Interviewer: The target is osmotically-inducible protein Y from Planctomycetota, possibly a single domain of it: MQEMTAIASNVHQALSTSPHFPGRHVEVEDSEGRVVLKGRVGSYFHKQMAQETVRRLDGVHEVENQLEVDWR

The starting antibody Fv, numbered sequentially along each chain, is: VH: QVQLEQSGAEVKKPGSSVKVSCKASGPFFNDPFASWVRQAPGQGLEWMGRIDPEDGETNYAQKFQGRVTFTADKSTATSYMELRSLKSEDTAVYYCARNYYTEEDPLSVVWGLGTTVTVSS VL: DIVMTQSPLSLPVIPGEPASISCRSSQSLLFAGVFNFLDWYLQKPGQSPQLLIYLASNRASGVPDRFSGSGSGTDFTLTISRVEAEDVGVYYCLQDVQAAPFTFGGGTKLEIK

Here is the predicted structure of the unmutated complex.
Amino acid sequence: MQEMTAIASNVHQALSTSPHFPGRHVEVEDSEGRVVLKGRVGSYFHKQMAQETVRRLDGVHEVENQLEVDWR
Amino acid sequence: QVQLEQSGAEVKKPGSSVKVSCKASGPFFNDPFASWVRQAPGQGLEWMGRIDPEDGETNYAQKFQGRVTFTADKSTATSYMELRSLKSEDTAVYYCARNYYTEEDPLSVVWGLGTTVTVSS
Amino acid sequence: DIVMTQSPLSLPVIPGEPASISCRSSQSLLFAGVFNFLDWYLQKPGQSPQLLIYLASNRASGVPDRFSGSGSGTDFTLTISRVEAEDVGVYYCLQDVQAAPFTFGGGTKLEIK
């Protein structure tokens, strides 16, 4: 089981407490403030909101948004 | 095609509890939040809180903290609101609402028809 | 809690005329520099609330284009370009930027003169 960094933990918390983003199914990878977001979201709006939320966090200087929009 | 069916009207005495159910039918995507809103007679809408049915995490308005409990049963697509220590001021219509995500309406919400709870001595 | 103040409380209108409803918040509703989490609802007589506008300016599916929303930060406006008889009801703004609680405005009753 892979240990979460402090940054990855903060990202999970920010997405989980976001007003409209149930981000519990988002995988987060962190390498010294380069954050990669993986998983599936239901719209481009949610993909954008996840990125904007994470970009504002302390210690994050780059976000690679690999979230896939699942068109149902 | 998502519909919310709420339990029937209740008449309660002060000091008792009420538990209102809200069953969702139809497909949901991305585990939408379930919210509870009430409206006293002749008054505006008052947000009570929400629950994430996937993990049971809740956010309650401070006014109701300690008196209300939301629960969800994911297997039956049903959420519940229990309000304890009822007072006459709790007489209201109680609505459930659930987020409903589509690409065209990423923040859409579906509302139940409401459950009338009357608290009288 | 974020306080939402609506005006007017009552809005009598003549069919075919425009109408405008104001909503002001005690704190900014701007999230992440780009999203204004302000929604508009209509509650027609005897019905559940229905969503009209989300994110300050986006019409929900099926809402006529005579409804429009504008504003940013703390000051928001719902505009109905030509009021119709079916628009009667109580209009509410809702901030959904902070959950615990989200808060509604006090409502604006739209009536036909």

Designer: Every structure and binding effect we discuss is predicted by computation, with none measured in a laboratory.

Interviewer: With H: and L: marking the antibody's heavy and light chains, and target residues unprefixed, what's H:Asp55 to Ser likely to do to binding?

Designer: Likely nothing. In CDR-H2, H:Asp55 lies against Arg24 and forms a salt bridge with it, while serine makes no lasting contact. That bridge seems dispensable, perhaps because H:Asp52 also pairs with Arg24. The starting design remains our template, the best design so far.

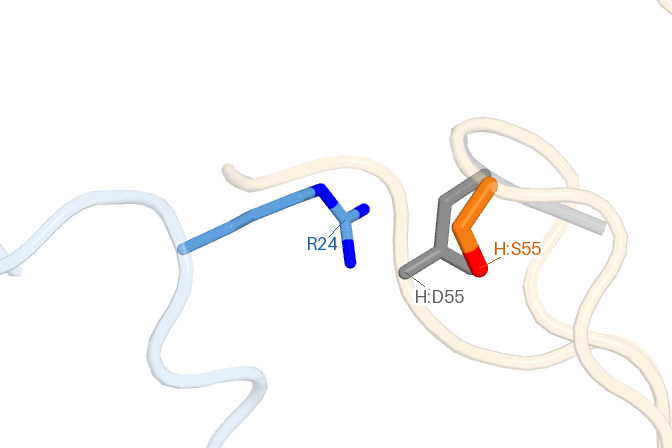
H:Asp55 to Ser near Arg24, with the old side chain gray, the new one orange and the target blue. Only one of the repeated predictions is pictured each time, with dashes for its possible hydrogen bonds; the text follows the consensus of the predictions, so the two can differ.

Interviewer: Would L:Phe37 to Arg with L:Phe102 to Met be worth keeping?

Designer: No, predicted binding declines. L:Phe37 in CDR-L1 nestles against His20, Phe45 and Met49, and L:Phe102 in CDR-L3 rests on Pro19. The mutant cannot be placed reliably, so its contacts are unknown. A charge probably suits that largely hydrophobic patch poorly, though either mutation could be responsible.

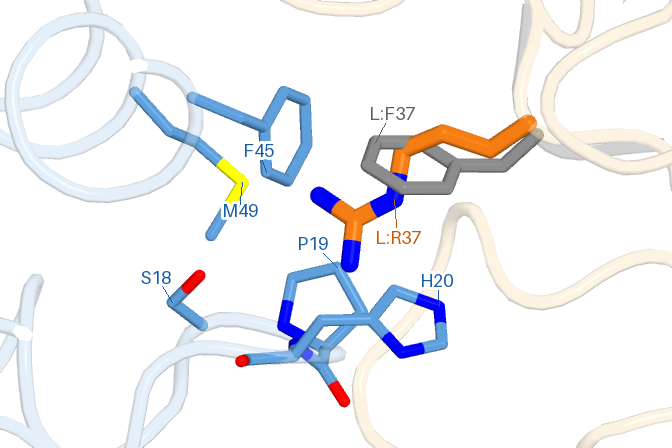
L:Phe37 to Arg, overlaid on the template's pose near His20, Phe45 and Met49.

Interviewer: Tighter or looser binding after L:Phe31 to Tyr and L:Ala99 to Val?

Designer: Tighter, by prediction, so this becomes the template. In CDR-L1, tyrosine preserves the ring's packing against Pro19 and Met49, adds contact with Ser18, and hydrogen bonds to Ser18 and Thr53. Position L:99 in CDR-L3 has no stable contact either way, and H:Pro106 eases off Phe45. The new hydroxyl is the likelier source of the gain, but the mutations come together.

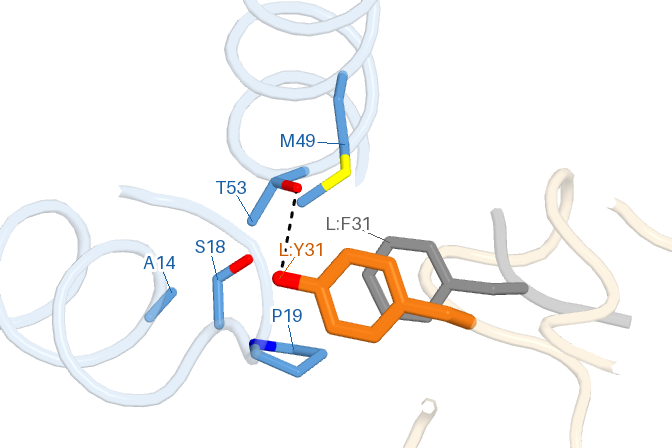
L:Phe31 to Tyr among Ser18, Pro19, Met49 and Thr53.

Interviewer: Rank H:Phe33 to Trp, H:Asp105 to Ser and L:Asp96 to Ile, together, against the template. Which binds more strongly?

Designer: The template is predicted to. H:Phe33 in CDR-H1 sits against Phe21 and Pro22, whereas tryptophan only grazes Pro19 and Arg24. In CDR-L3, isoleucine touches Pro19 and His20 but loses L:Asp96's backbone hydrogen bond to His20. Position H:105 stays unengaged. Salt bridges from H:Asp55 and H:Glu57 to Arg24 appear, apparently without compensating.

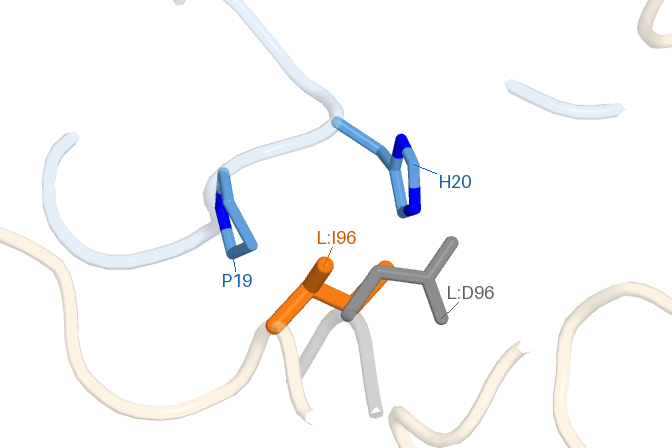
L:Asp96 to Ile beside Pro19 and His20.

Interviewer: Is H:Asp105 to Ser alone predicted to bind more strongly?

Designer: No, it appears comparable, and the template stands. Neither side chain at this CDR-H3 position holds on to the target. That suggests the previous decline comes from H:Phe33 to Trp, L:Asp96 to Ile, or the combination.

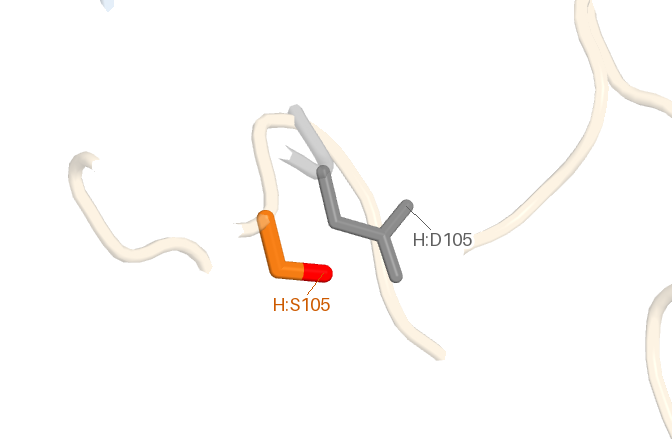
H:Asp105 to Ser, with no target residue near enough to draw.

Interviewer: True or false: H:Glu54 to Val with H:Tyr101 to Arg would outperform the template.

Designer: False, they are expected to tie, so neither mutation is kept. Valine in CDR-H2 reaches Arg24, where glutamate has no regular partner. In CDR-H3, arginine trades tyrosine's contacts with Ser43 and His46 for packing against Gly42 and a hydrogen bond to its backbone. Meanwhile, L:Tyr31 lets go of Ser18. Gains and losses may simply cancel.

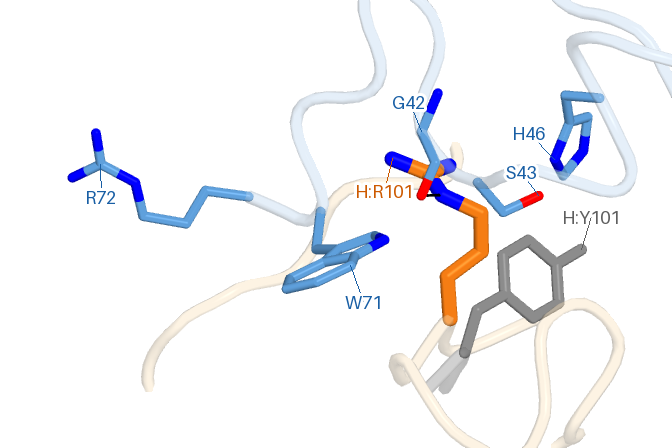
H:Tyr101 to Arg near Gly42, Ser43 and His46.

Interviewer: What are L:Tyr31 to Gln, L:Ala32 to Gln and L:Asp96 to Trp likely to do to binding?

Designer: Likely diminish it greatly. In the template, L:Tyr31 hydrogen bonds to Ser18 and Thr53, while L:Ala32 and L:Asp96 make backbone hydrogen bonds to Arg56 and His20 respectively. No dependable binding arrangement emerges for the mutant. Removing the ring from Pro19 and Met49, or crowding His20 with tryptophan, are plausible causes that we cannot separate.

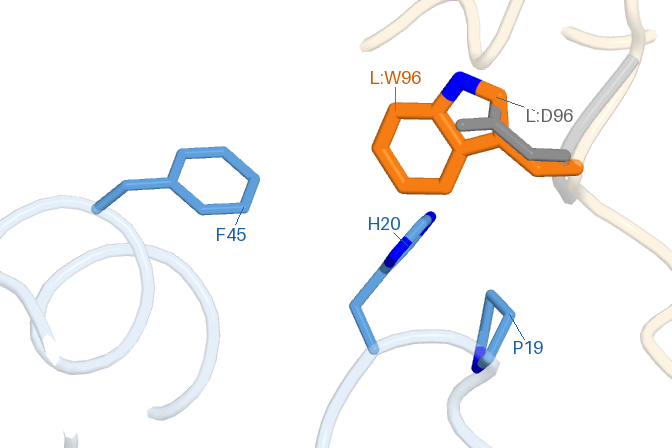
L:Asp96 to Trp, overlaid on the template's pose near Pro19, His20 and Phe45.

Interviewer: If H:Asp55 to Val, L:Phe35 to Gly and L:Phe102 to Tyr were adopted, would they be worth keeping?

Designer: No, modelled binding declines. L:Phe35 in CDR-L1 spans Phe45, Gln48, Met49 and Glu52 along a helix, and glycine gives all that up. H:55 is marginal before and after, while tyrosine at L:102 stays on Pro19 and adds a hydrogen bond to its backbone. I suspect the missing ring most, though L:Tyr31 also exchanges Ser18 for Arg56.

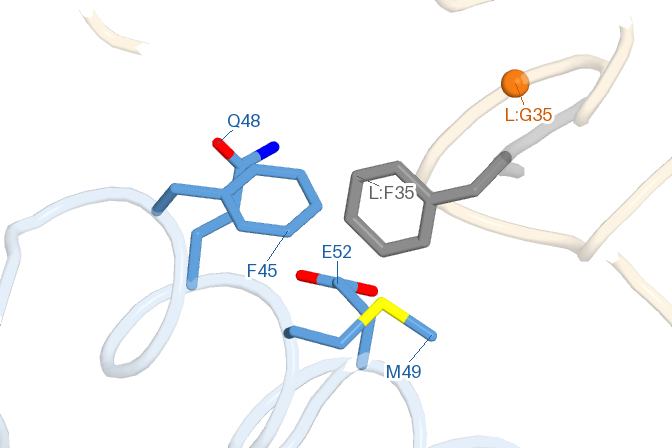
L:Phe35 to Gly alongside Phe45, Gln48, Met49 and Glu52.

Interviewer: Tighter or looser after H:Phe33 to Asp, H:Tyr101 to Phe and L:Asp96 to Ser?

Designer: Looser, the prediction says. Aspartate at H:33 swaps packing against Phe21 and Pro22 for a salt bridge to Arg24. Phenylalanine at H:101 keeps His46 but drops Ser43, and serine at L:96 still hydrogen bonds to His20. The antibody also shifts, losing H:Arg50's hydrogen bond to the Pro19 backbone. Another charge pair with Arg24 seems insufficient to offset these disruptions.

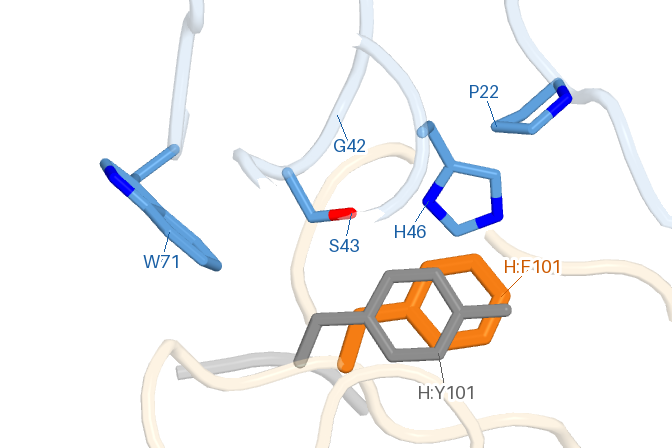
H:Tyr101 to Phe near Gly42, Ser43 and His46.

Interviewer: Which binds more strongly, the template or a mutant with H:Glu54 to Ser, H:Pro106 to Leu and L:Phe35 to Arg?

Designer: The template, as computed. Arginine forms a salt bridge with Glu52 but abandons the ring's contacts with Phe45, Gln48 and Met49. Position H:54 remains unengaged, and leucine loses proline's faint touch on Phe45. As with glycine, the suggestion is that this helix face prefers a broad hydrophobic partner at L:35.

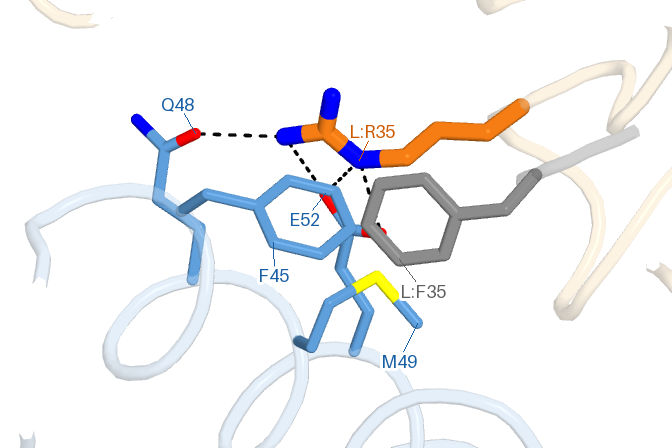
L:Phe35 to Arg alongside Phe45, Gln48, Met49 and Glu52.

Interviewer: Is the H:Pro106 to Ile mutant predicted to bind more strongly?

Designer: Yes, it appears to, and it becomes the template. Its own contacts don't explain why: proline in CDR-H3 merely brushes Phe45, and isoleucine has no persistent partner. In CDR-H1, however, H:Asn30 now meets Gly42, and H:Asp31 touches and hydrogen bonds to His46. Replacing a rigid proline may let the loops settle differently. Similar packing appears in the previous mutant with leucine, where losing L:Phe35 could mask a benefit.

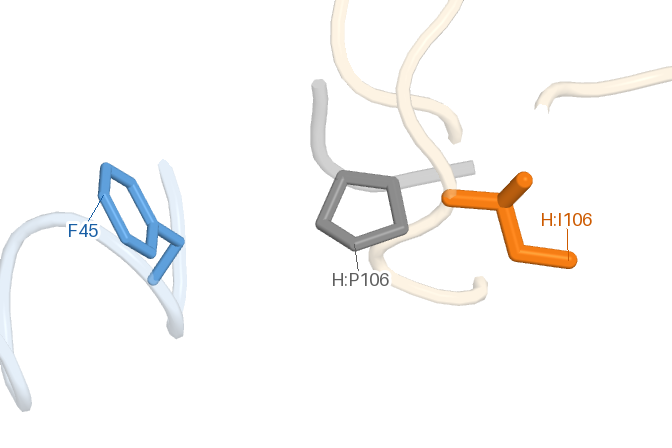
H:Pro106 to Ile near Phe45.

Interviewer: True or false: H:Phe33 to Trp, L:Asn36 to Ile and L:Asn58 to Lys together would outperform the template.

Designer: True, by prediction, and all three enter the template. The contacts offer no clear reason. Phenylalanine, by now resting on His20, gives way to a tryptophan that only skims Pro19. Neither L:36 in CDR-L1 nor L:58 in CDR-L2 engages the target before or after. Since tryptophan is tolerated here, L:Asp96 to Ile looks more suspect in the earlier mutant containing both.

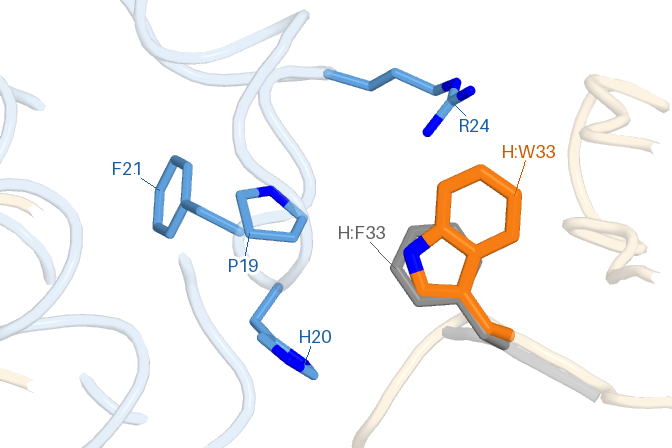
H:Phe33 to Trp near Pro19, His20, Phe21 and Arg24.

Interviewer: What's L:Ala32 to Tyr likely to do to binding?

Designer: Likely diminish it sharply, so alanine stays. It fits against Glu52, while tyrosine lies against Thr53 and Arg56 and makes a backbone hydrogen bond to Arg56. Neighboring L:Tyr31 loses its hydrogen bond to Thr53. The bulky ring probably disturbs that interaction, so new contacts can come at a neighbor's expense.

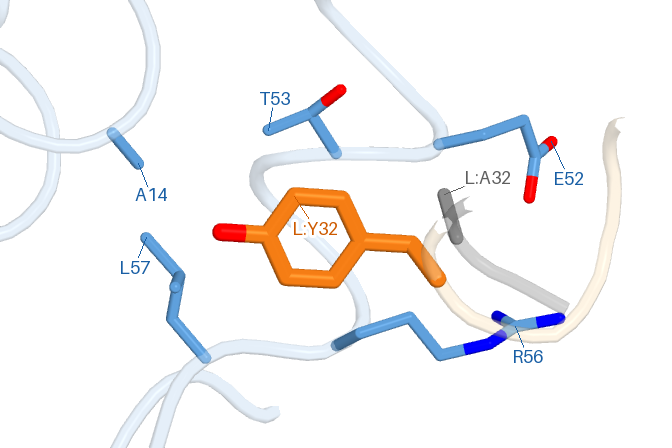
L:Ala32 to Tyr near Glu52, Thr53 and Arg56.

Interviewer: Would H:Asp105 to Glu, L:Tyr31 to Phe and L:Phe102 to Ile be worth adopting?

Designer: No, predicted binding falls steeply. H:Asp105 now touches Tyr44 and Phe45 and hydrogen bonds to the Phe45 backbone; glutamate bonds to both residues' backbones, which looks harmless. Phenylalanine at L:31 touches Met49 and Thr53 but loses Pro19 and the hydrogen bonds to Ser18 and Thr53. Isoleucine at L:102 also leaves Pro19. The light-chain losses are the likelier cause.

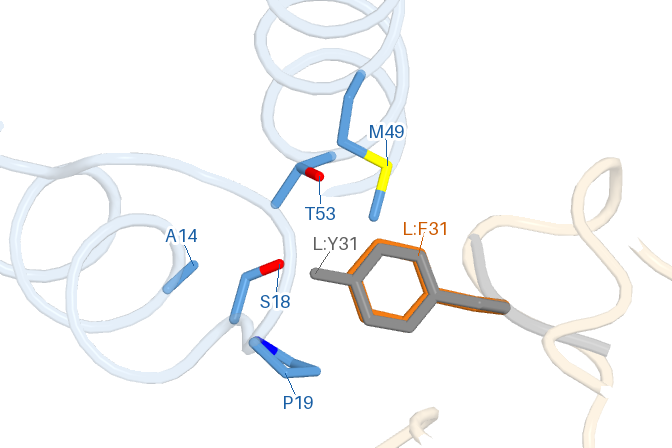
L:Tyr31 to Phe among Ser18, Pro19, Met49 and Thr53.

Interviewer: Tighter or looser after H:Phe28 to Tyr and L:Tyr31 to Ser?

Designer: Much looser, as modelled. Either ring at H:28 in CDR-H1 lies against Arg72, which points toward L:31. Serine hardly reaches Met49 and loses Ser18, Pro19 and Thr53, while L:Asp96 loses a hydrogen bond to His20. A hydroxyl apparently needs tyrosine's ring to carry it far enough.

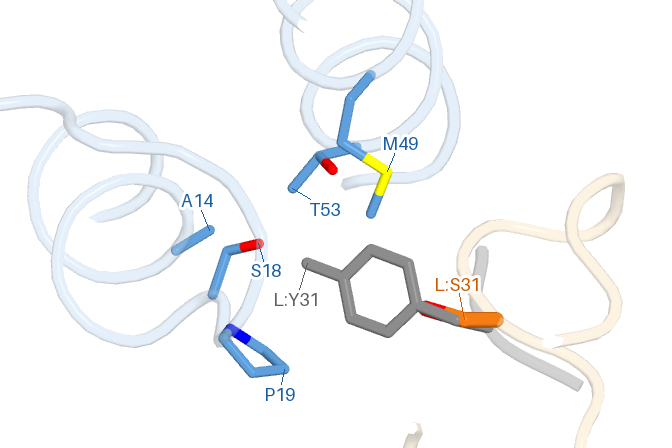
L:Tyr31 to Ser among Ser18, Pro19, Met49 and Thr53.

Interviewer: Rank H:Asp31 to Asn with L:Phe37 to Ser against the template.

Designer: The template is predicted to bind far more strongly. Serine retains only a glancing contact with His20, where phenylalanine covers His20, Phe45 and Met49. The antibody shifts, and H:31 leaves His46 to hydrogen bond to the Pro19 backbone. CDR-H1 contacts with Gly42 and Arg72 go too. L:Phe37 may help fix the orientation, though its effect isn't isolated.

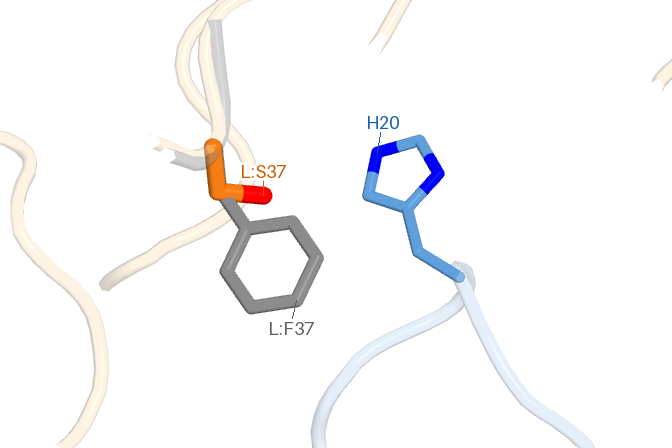
L:Phe37 to Ser near His20, with the template overlaid on the mutant's pose.

Interviewer: Which design is best overall?

Designer: The one carrying L:Phe31 to Tyr, L:Ala99 to Val, H:Pro106 to Ile, H:Phe33 to Trp, L:Asn36 to Ile and L:Asn58 to Lys. It is predicted to bind far better than the start, with a confidently modelled interface: VH: QVQLEQSGAEVKKPGSSVKVSCKASGPFFNDPWASWVRQAPGQGLEWMGRIDPEDGETNYAQKFQGRVTFTADKSTATSYMELRSLKSEDTAVYYCARNYYTEEDILSVVWGLGTTVTVSS VL: DIVMTQSPLSLPVIPGEPASISCRSSQSLLYAGVFIFLDWYLQKPGQSPQLLIYLASKRASGVPDRFSGSGSGTDFTLTISRVEAEDVGVYYCLQDVQVAPFTFGGGTKLEIK

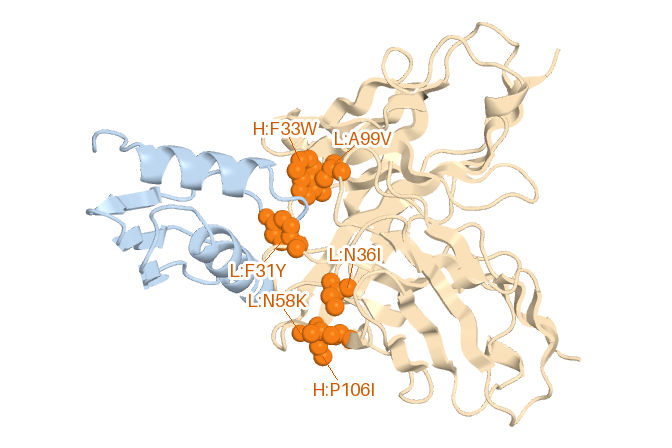
The final complex, with the target pale blue, the antibody pale orange and side chains differing from the start as orange spheres.

Interviewer: What does this target want from a binder?

Designer: The predictions favor light-chain aromatics over Pro19, His20 and the helix face bearing Phe45 and Met49. That means phenylalanines at L:35, L:37 and L:102, and tyrosine at L:31 to reach Ser18 and Thr53, with a small alanine at L:32 and aspartate at L:96 against His20. Most of these preferences are inferred from combined mutations.

In the heavy chain, they favor isoleucine over proline at H:106, probably indirectly. Polar contacts complete the modelled interface: H:Asn30 with Gly42, H:Asp31 with His46, H:Arg50 with the Pro19 backbone and H:Asp52 with Arg24. The predictions argue against bulk at L:32, small or charged replacements for the light-chain rings, and giving up broad packing to gain a salt bridge.